Researcher: How does a small binder grip a mostly helical surface where aromatic and aliphatic side chains lie among charged ones? The target is a J domain-containing protein from Bacillales.

Target sequence: MLNVKEVTDQLRAEGITDSEQVVIRWILDGKIKARRTKHLNLEYSINPVDLASFILEKKIEFKTKKFGIDFHHWEKTFHENQKFKEEIEQLKTSIRIEQAKNRSLKRMLKAEYALSDSPPLTLTSLLGLEPGADMEAIKKEYKKILKALHPDRGGDERLFKVFYDHYEKVKDPAKS

Starting minibinder, 63 residues: MSAAARRRLRRGLSGSEARALERRLDRAELLSEFAARIERESDSPEAREFVRELKERVRELLS

Predicted complex (target, then binder):
Amino acid sequence: MLNVKEVTDQLRAEGITDSEQVVIRWILDGKIKARRTKHLNLEYSINPVDLASFILEKKIEFKTKKFGIDFHHWEKTFHENQKFKEEIEQLKTSIRIEQAKNRSLKRMLKAEYALSDSPPLTLTSLLGLEPGADMEAIKKEYKKILKALHPDRGGDERLFKVFYDHYEKVKDPAKS
Amino acid sequence: MSAAARRRLRRGLSGSEARALERRLDRAELLSEFAARIERESDSPEAREFVRELKERVRELLS
Repeated sequence: MLNVKEVTDQLRAEGITDSEQVVIRWILDGKIKARRTKHLNLEYSINPVDLASFILEKKIEFKTKKFGIDFHHWEKTFHENQKFKEEIEQLKTSIRIEQAKNRSLKRMLKAEYALSDSPPLTLTSLLGLEPGADMEAIKKEYKKILKALHPDRGGDERLFKVFYDHYEKVKDPAKS
Repeated sequence: MSAAARRRLRRGLSGSEARALERRLDRAELLSEFAARIERESDSPEAREFVRELKERVRELLS
């Protein structure tokens, strides 16, 4: 354990300060960890390990200025960057979760339509068309299917009639 | 140091001990990255000595 005079002697040797009053101010400000030994006399006891840590921190501050860097500004920026990195990772995880939910909903919707007889969406899906396809594209693909299913070419007459009836319902929904 | 490694080091510590450990680990990471910056920006004997001092401080914080 070191007293204030011994601490000041070491700080003087390191070129940090000559003044016991500055050392006492640093202790009172909490910059040097110390235990008070007498209440009325501002007597303090300092662990040599804590003093060594303080000396090193002061050397870092001094050498940082020599390289033209504000260490306190750099330290603040470093902590902000760490915070942003954490936020980015959390957002990436949230995006992956939402994308997985979206894929799951699309699969459930596709399976539901495969079991449904809903003409507009089921029809475009059965034809291999984009959901926004216009009526001319739908008609064109439908004609290809009807031609391929035609009984004259060995097609199943029941499938032909089913597709034909569905096409007529889509083409003129008012006649339902 | 990874978040998982930090969690393993905190196991069995009180709240105040865990906070003190976290402060030491944060300081060590900060100084390590600062040393890496100095290494990138300078190759002078003064810079190499400074980097050595920073790395020694990092080892103390991690011990």

Modeller: Every structure and effect here comes from comparing computed predictions, not from measurement. Each design makes replacements in the reference, the best binder so far, and is judged against it.

Researcher: Is binding lower or higher after L30P and E33R in helix 2 and A47V in helix 3?

Modeller: The starting binder has no reliable placement, so its contacts are unknown. Predicted binding is lower. The variant is also unplaced, though proline plausibly disrupts helix 2.

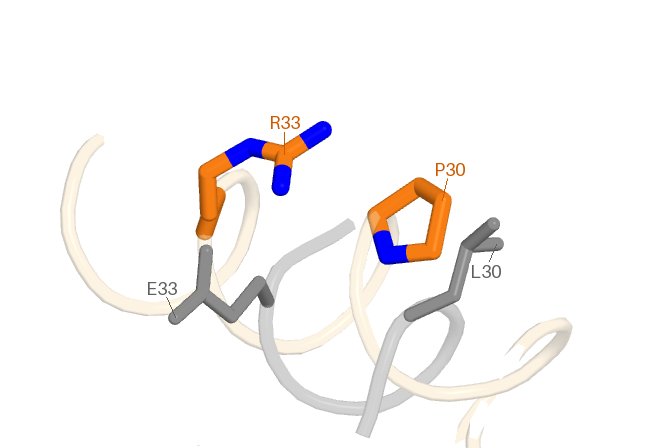
L30P and E33R, with the old binder overlaid on the new pose, old side chains gray, new ones orange, and no target residues (otherwise blue) in range. In every panel, a dashed line is a polar contact in that particular model; the description keeps to bonds found in a majority of the models.

Researcher: Before I order L30K, F34R and R37K, all in helix 2, do they hurt binding?

Modeller: Yes, predicted binding suffers. No clear pose emerges, but charging two hydrophobic positions may remove useful packing surface.

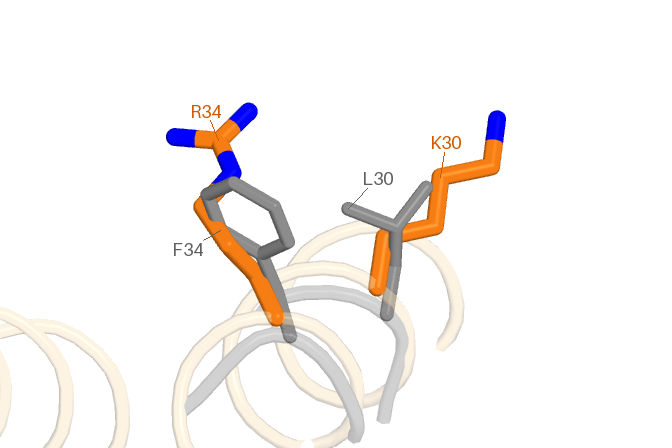
F34R and L30K, with the old binder overlaid on the new pose and no target residue nearby.

Researcher: Would F34Y, with F50T and R57L in helix 3, count as affinity-maturing?

Modeller: No, computed affinity stays about flat, and the reference stands. Tyrosine keeps position 34 aromatic, but there are no trustworthy contacts to interpret.

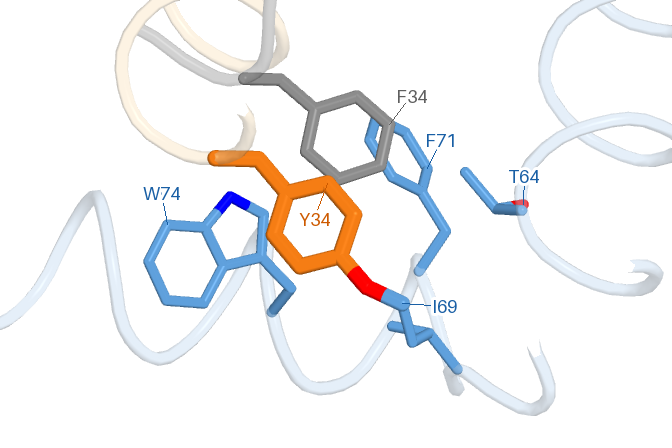
F34Y with target T64, I69, F71 and W74.

Researcher: If we make L30A, F34Y and E41A in helix 2, do we lose affinity?

Modeller: Yes, predicted affinity falls, and placement stays uncertain. F34Y also appears in the neutral design, so suspicion leans toward the alanines.

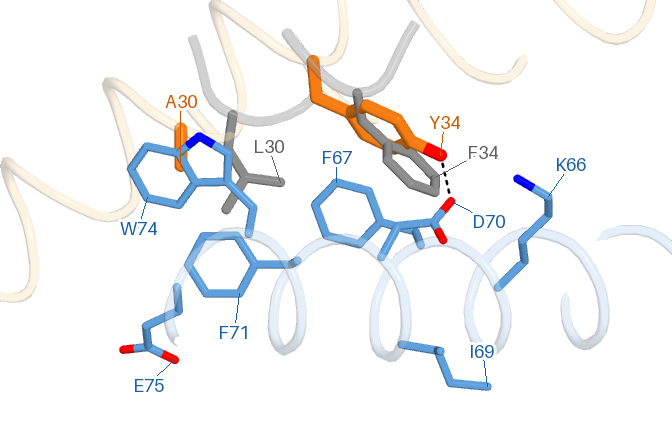
F34Y and L30A with target residues including F67, I69, F71 and W74.

Researcher: Do R27A and E29L in helix 2, with E60K in helix 3, make a weaker binder?

Modeller: Yes, weaker in the prediction. All three alter charge, but without a settled pose the cause is unclear.

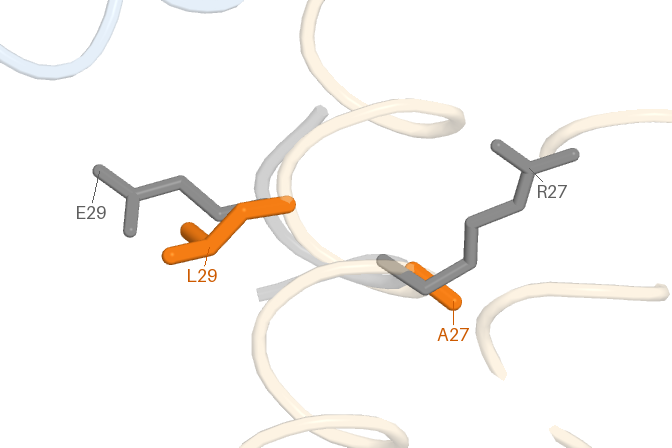
R27A and E29L, with the old binder overlaid on the new pose and no target residue in range.

Researcher: Would a variant with F34H, plus E46D and E53D in helix 3, lose grip?

Modeller: Yes, its modelled grip loosens. It has no dependable pose, though aspartate's poor helix propensity could contribute.

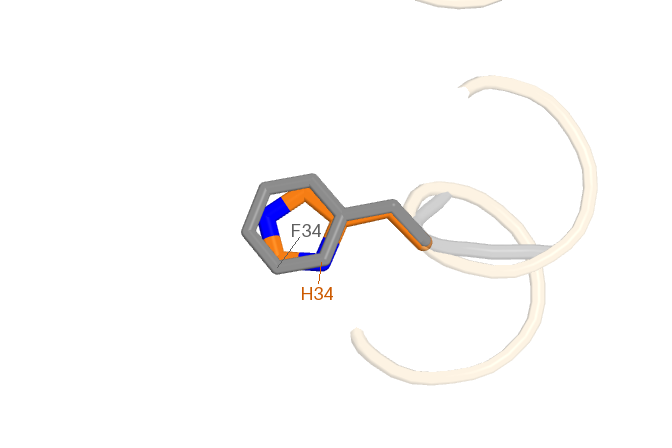
F34H, with the old binder superposed on the new pose and no target residue nearby.

Researcher: Is binding lower or higher after L31M and E41D in helix 2, with F50L?

Modeller: Lower, as predicted. These replacements are fairly conservative, and no reliable contacts explain the loss.

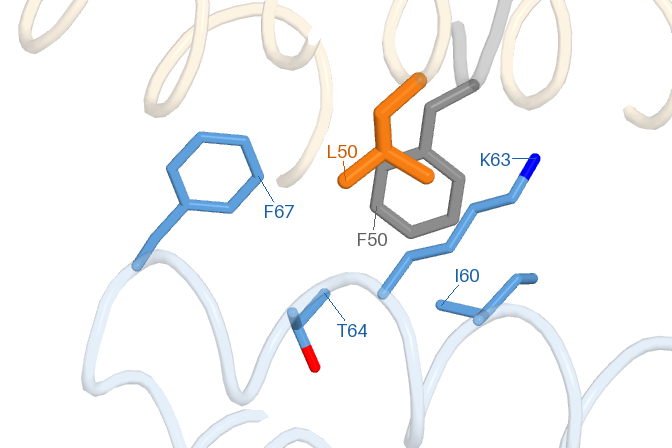
F50L with target I60, K63, T64 and F67.

Researcher: Before R27T, E41R and A47S go on the order sheet, do they hurt?

Modeller: Yes, binding is expected to suffer. Placement is unresolved, but threonine and serine may make the helices less stable.

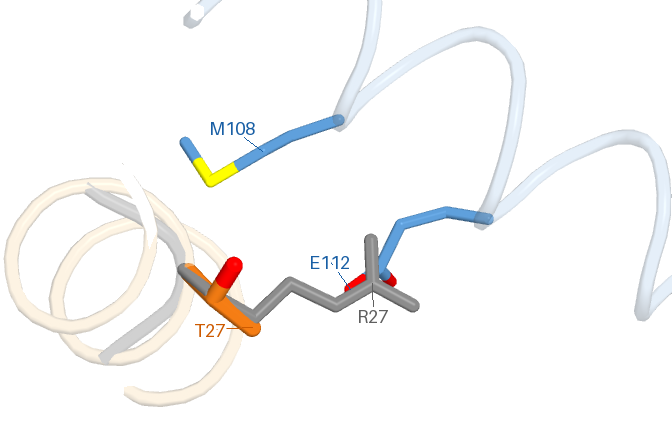
R27T with target M108 and E112, the old binder overlaid on the new pose.

Researcher: Would E29S, L30V and E60K mature affinity?

Modeller: No, predicted affinity is essentially flat, so the start remains the reference. This variant does have a defined pose. Its V30 rests against target F71, W74, E75 and F78, its S29 grazes target F78 and Q82, and its K60 finds no lasting partner. Valine may be too small to gain much from that aromatic patch.

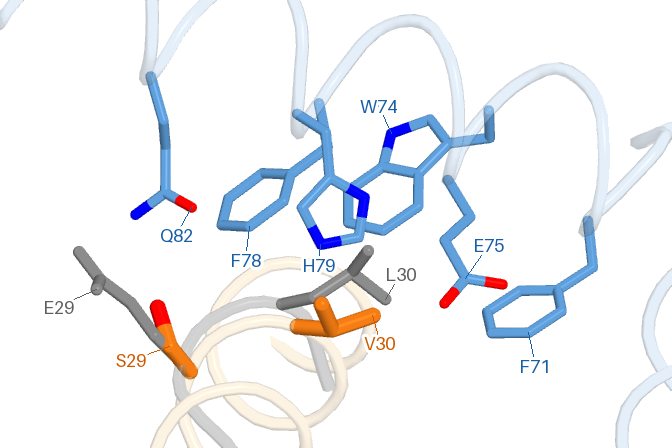
L30V and E29S with target F71, W74, E75, F78, H79 and Q82.

Researcher: If we make L30Y, L31H and E41F, do we lose affinity?

Modeller: Yes, computed affinity falls. With no credible pose, none of the new rings can be singled out.

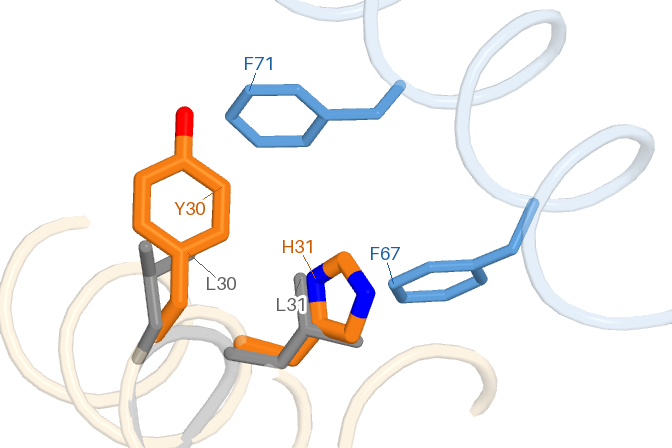
L30Y and L31H with target F67 and F71, the old binder overlaid on the new pose.

Researcher: Do L30F, E41R and F50V make this a weaker binder?

Modeller: No, a stronger one is predicted, and it becomes the reference. Binder F30 lies against target F71, W74, E75 and F78, binder R41 meets target I69, and binder V50 sits on target K63 and F67. Phenylalanine plausibly fills the aromatic patch better than smaller residues, without tyrosine's hydroxyl to accommodate. Still, no replacement is isolated, and E41R also appears in a losing design.

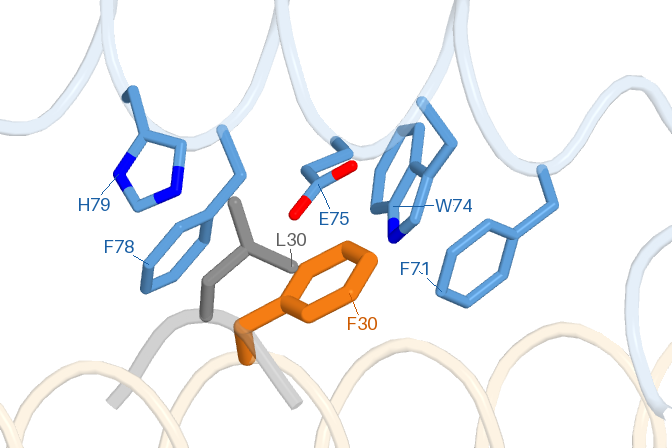
L30F with target F71, W74, E75, F78 and H79.

Researcher: Would adding L31Y, R37V and R57K loosen its grip?

Modeller: In the reference, L31 touches target F71, R37 lies against target W74, and R57 hydrogen-bonds to target S53. With the replacements, the modelled grip tightens greatly, and all three carry forward into a new reference.

Binder Y31 now touches and hydrogen-bonds to target E57, V37 keeps the contact with target W74, and K57 leans on target L56. Binder R41 also gains target W74, and binder V50 gains target I60. Tyrosine offers the carboxylate a donor that leucine lacks, and compact valine may let the helices seat more closely, but the credit belongs to the set.

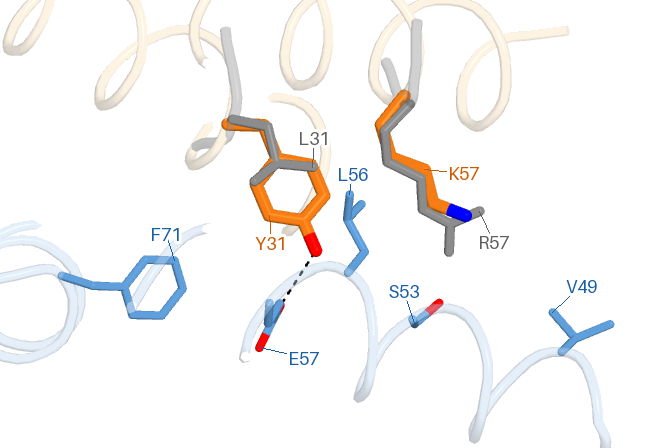
R57K and L31Y with target V49, S53, L56, E57 and F71.

Researcher: Is binding lower or higher after V37R, K57R and V58I?

Modeller: Binder V37 contacts target W74 and binder K57 contacts target L56, while V58 in helix 3 has no regular partner. Predicted binding is much lower afterward.

Binder R37 still touches target W74. Binder R57 hydrogen-bonds to target S53 and the V49 backbone and brushes against target A52 and L56, while binder I58 stays unengaged. Binder R23 and Y31 gain packing with target K33 and L56 respectively, but binder R41 loses target W74. Extra hydrogen bonds evidently guarantee nothing. Restoring both arginines seems to undo the earlier gain despite Y31, although I58 could contribute.

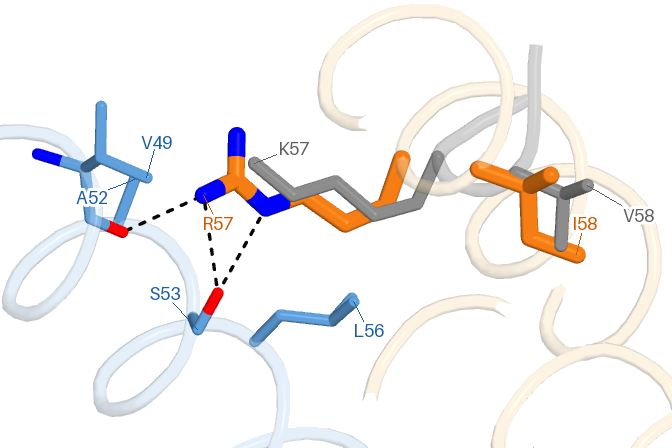
K57R and V58I with target V49, A52, S53 and L56.

Researcher: Before I order V37F, with E49P and L54I in helix 3, do they hurt binding?

Modeller: The reference has V37 on target W74, E49 just reaching target K63, and L54 on target I60. Yes, predicted binding suffers.

Binder F37 reaches target I69 and W74, I54 keeps target I60, P49 has no stable contact, and binder E33 picks up target W74. However, binder R27 loses its salt bridge to target E75, and binder E29 loses both target F78 and its bridge to target K85. The bulkier ring or a proline-distorted helix may shift the binder away from those partners.

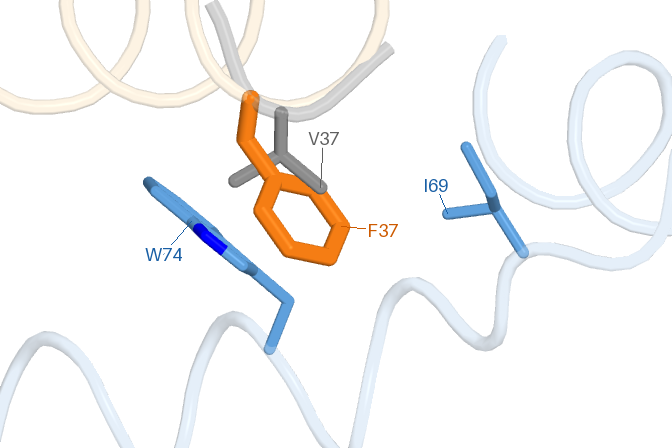
V37F with target I69 and W74.

Researcher: Would R23V and E29W in helix 2, with E53R, be affinity-maturing?

Modeller: Binder R23 sits near the like charge of target K33. Binder E29 touches target F78 and pairs with target K85, and binder E53 pairs with target K63. No, computed affinity erodes sharply, and the pose becomes uncertain. Removing those salt bridges and putting arginine near a lysine probably outweighs any relief of repulsion at position 23.

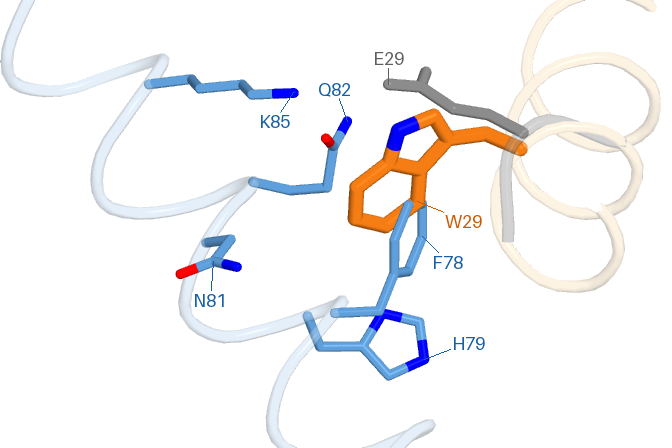
E29W overlaid on the earlier pose, with target F78, H79, N81, Q82 and K85.

Researcher: If we make V37A and I38G in helix 2, with L54Q, do we lose affinity?

Modeller: Binder V37 covers target W74, I38 covers target F67 and I69, and L54 covers target I60. Yes, predicted affinity falls steeply, leaving no reliable placement. Smaller or more polar side chains likely strip away hydrophobic packing, and glycine may also loosen the helix.

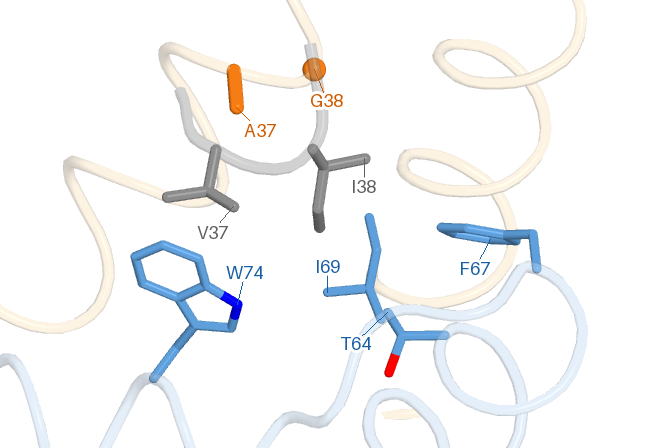
I38G and V37A overlaid on the earlier pose, with target T64, F67, I69 and W74.

Researcher: Do E29L, S42F and V50E make a weaker binder?

Modeller: Binder E29 engages target F78 and K85, loop residue S42 skims target F67, and V50 nestles among target I60, K63 and F67. Yes, far weaker in the prediction, with no settled pose. Burying glutamate against nonpolar side chains is probably costly even with a lysine nearby, and leucine at 29 cannot form a salt bridge.

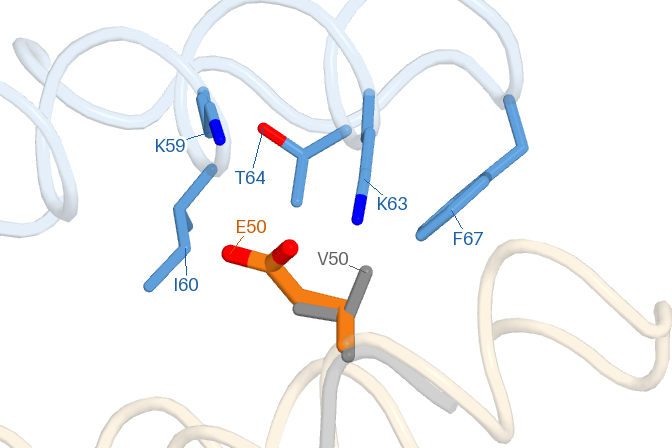
V50E overlaid on the earlier pose, with target K59, I60, K63, T64 and F67.

Researcher: Would a variant with R23E, F30A and R41V lose grip?

Modeller: Binder R23 is near target K33, F30 spans target F71, W74, E75 and F78, and R41 rests on target W74. Yes, the modelled grip loosens greatly, and the binder can no longer be placed with confidence. Glutamate should suit the nearby lysine, so lost packing at 30, and perhaps 41, is the likelier cause.

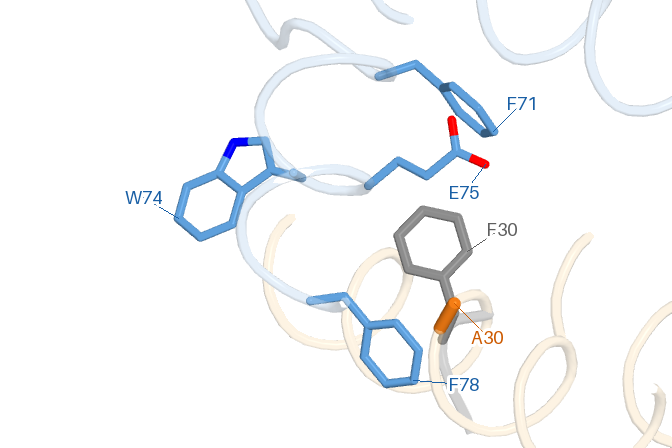
F30A overlaid on the earlier pose, with target F71, W74, E75 and F78.

Researcher: Which design is best overall?

Modeller: The one carrying L30F, L31Y, R37V, E41R, F50V and R57K. It has a confidently modelled interface and is predicted to bind far better than the start.

Its sequence: MSAAARRRLRRGLSGSEARALERRLDRAEFYSEFAAVIERRSDSPEAREVVRELKEKVRELLS

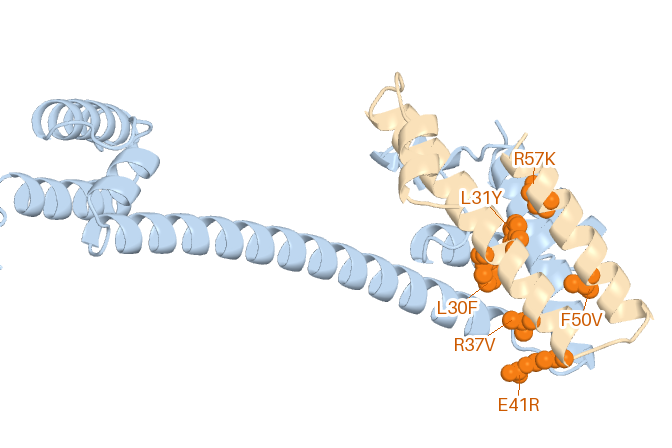
The final complex, with the target pale blue, the binder pale orange, and side chains that differ from the start as orange spheres.

Researcher: What does this target want from a binder?

Modeller: The predictions favor a hydrophobic face across two helices, though individual preferences are inferred from grouped replacements. On binder helix 2, they favor phenylalanine at 30 for target F71, W74 and F78, and a ring at 34 for target T64, I69, F71 and W74. Compact V37 and long R41 share target W74, while I38 covers target F67 and I69. On binder helix 3, they favor aliphatic V50 and L54 around target I60, with K57 against target L56.

Around that face, they favor matched polar partners: binder Y31 donating to target E57, R27 pairing with target E57 and E75, E29 with target K85, and E53 with target K63. They argue against proline or glycine within the helices, shrinking the central side chains to alanine, putting charge at 30 or 50, and giving up the flanking salt bridges.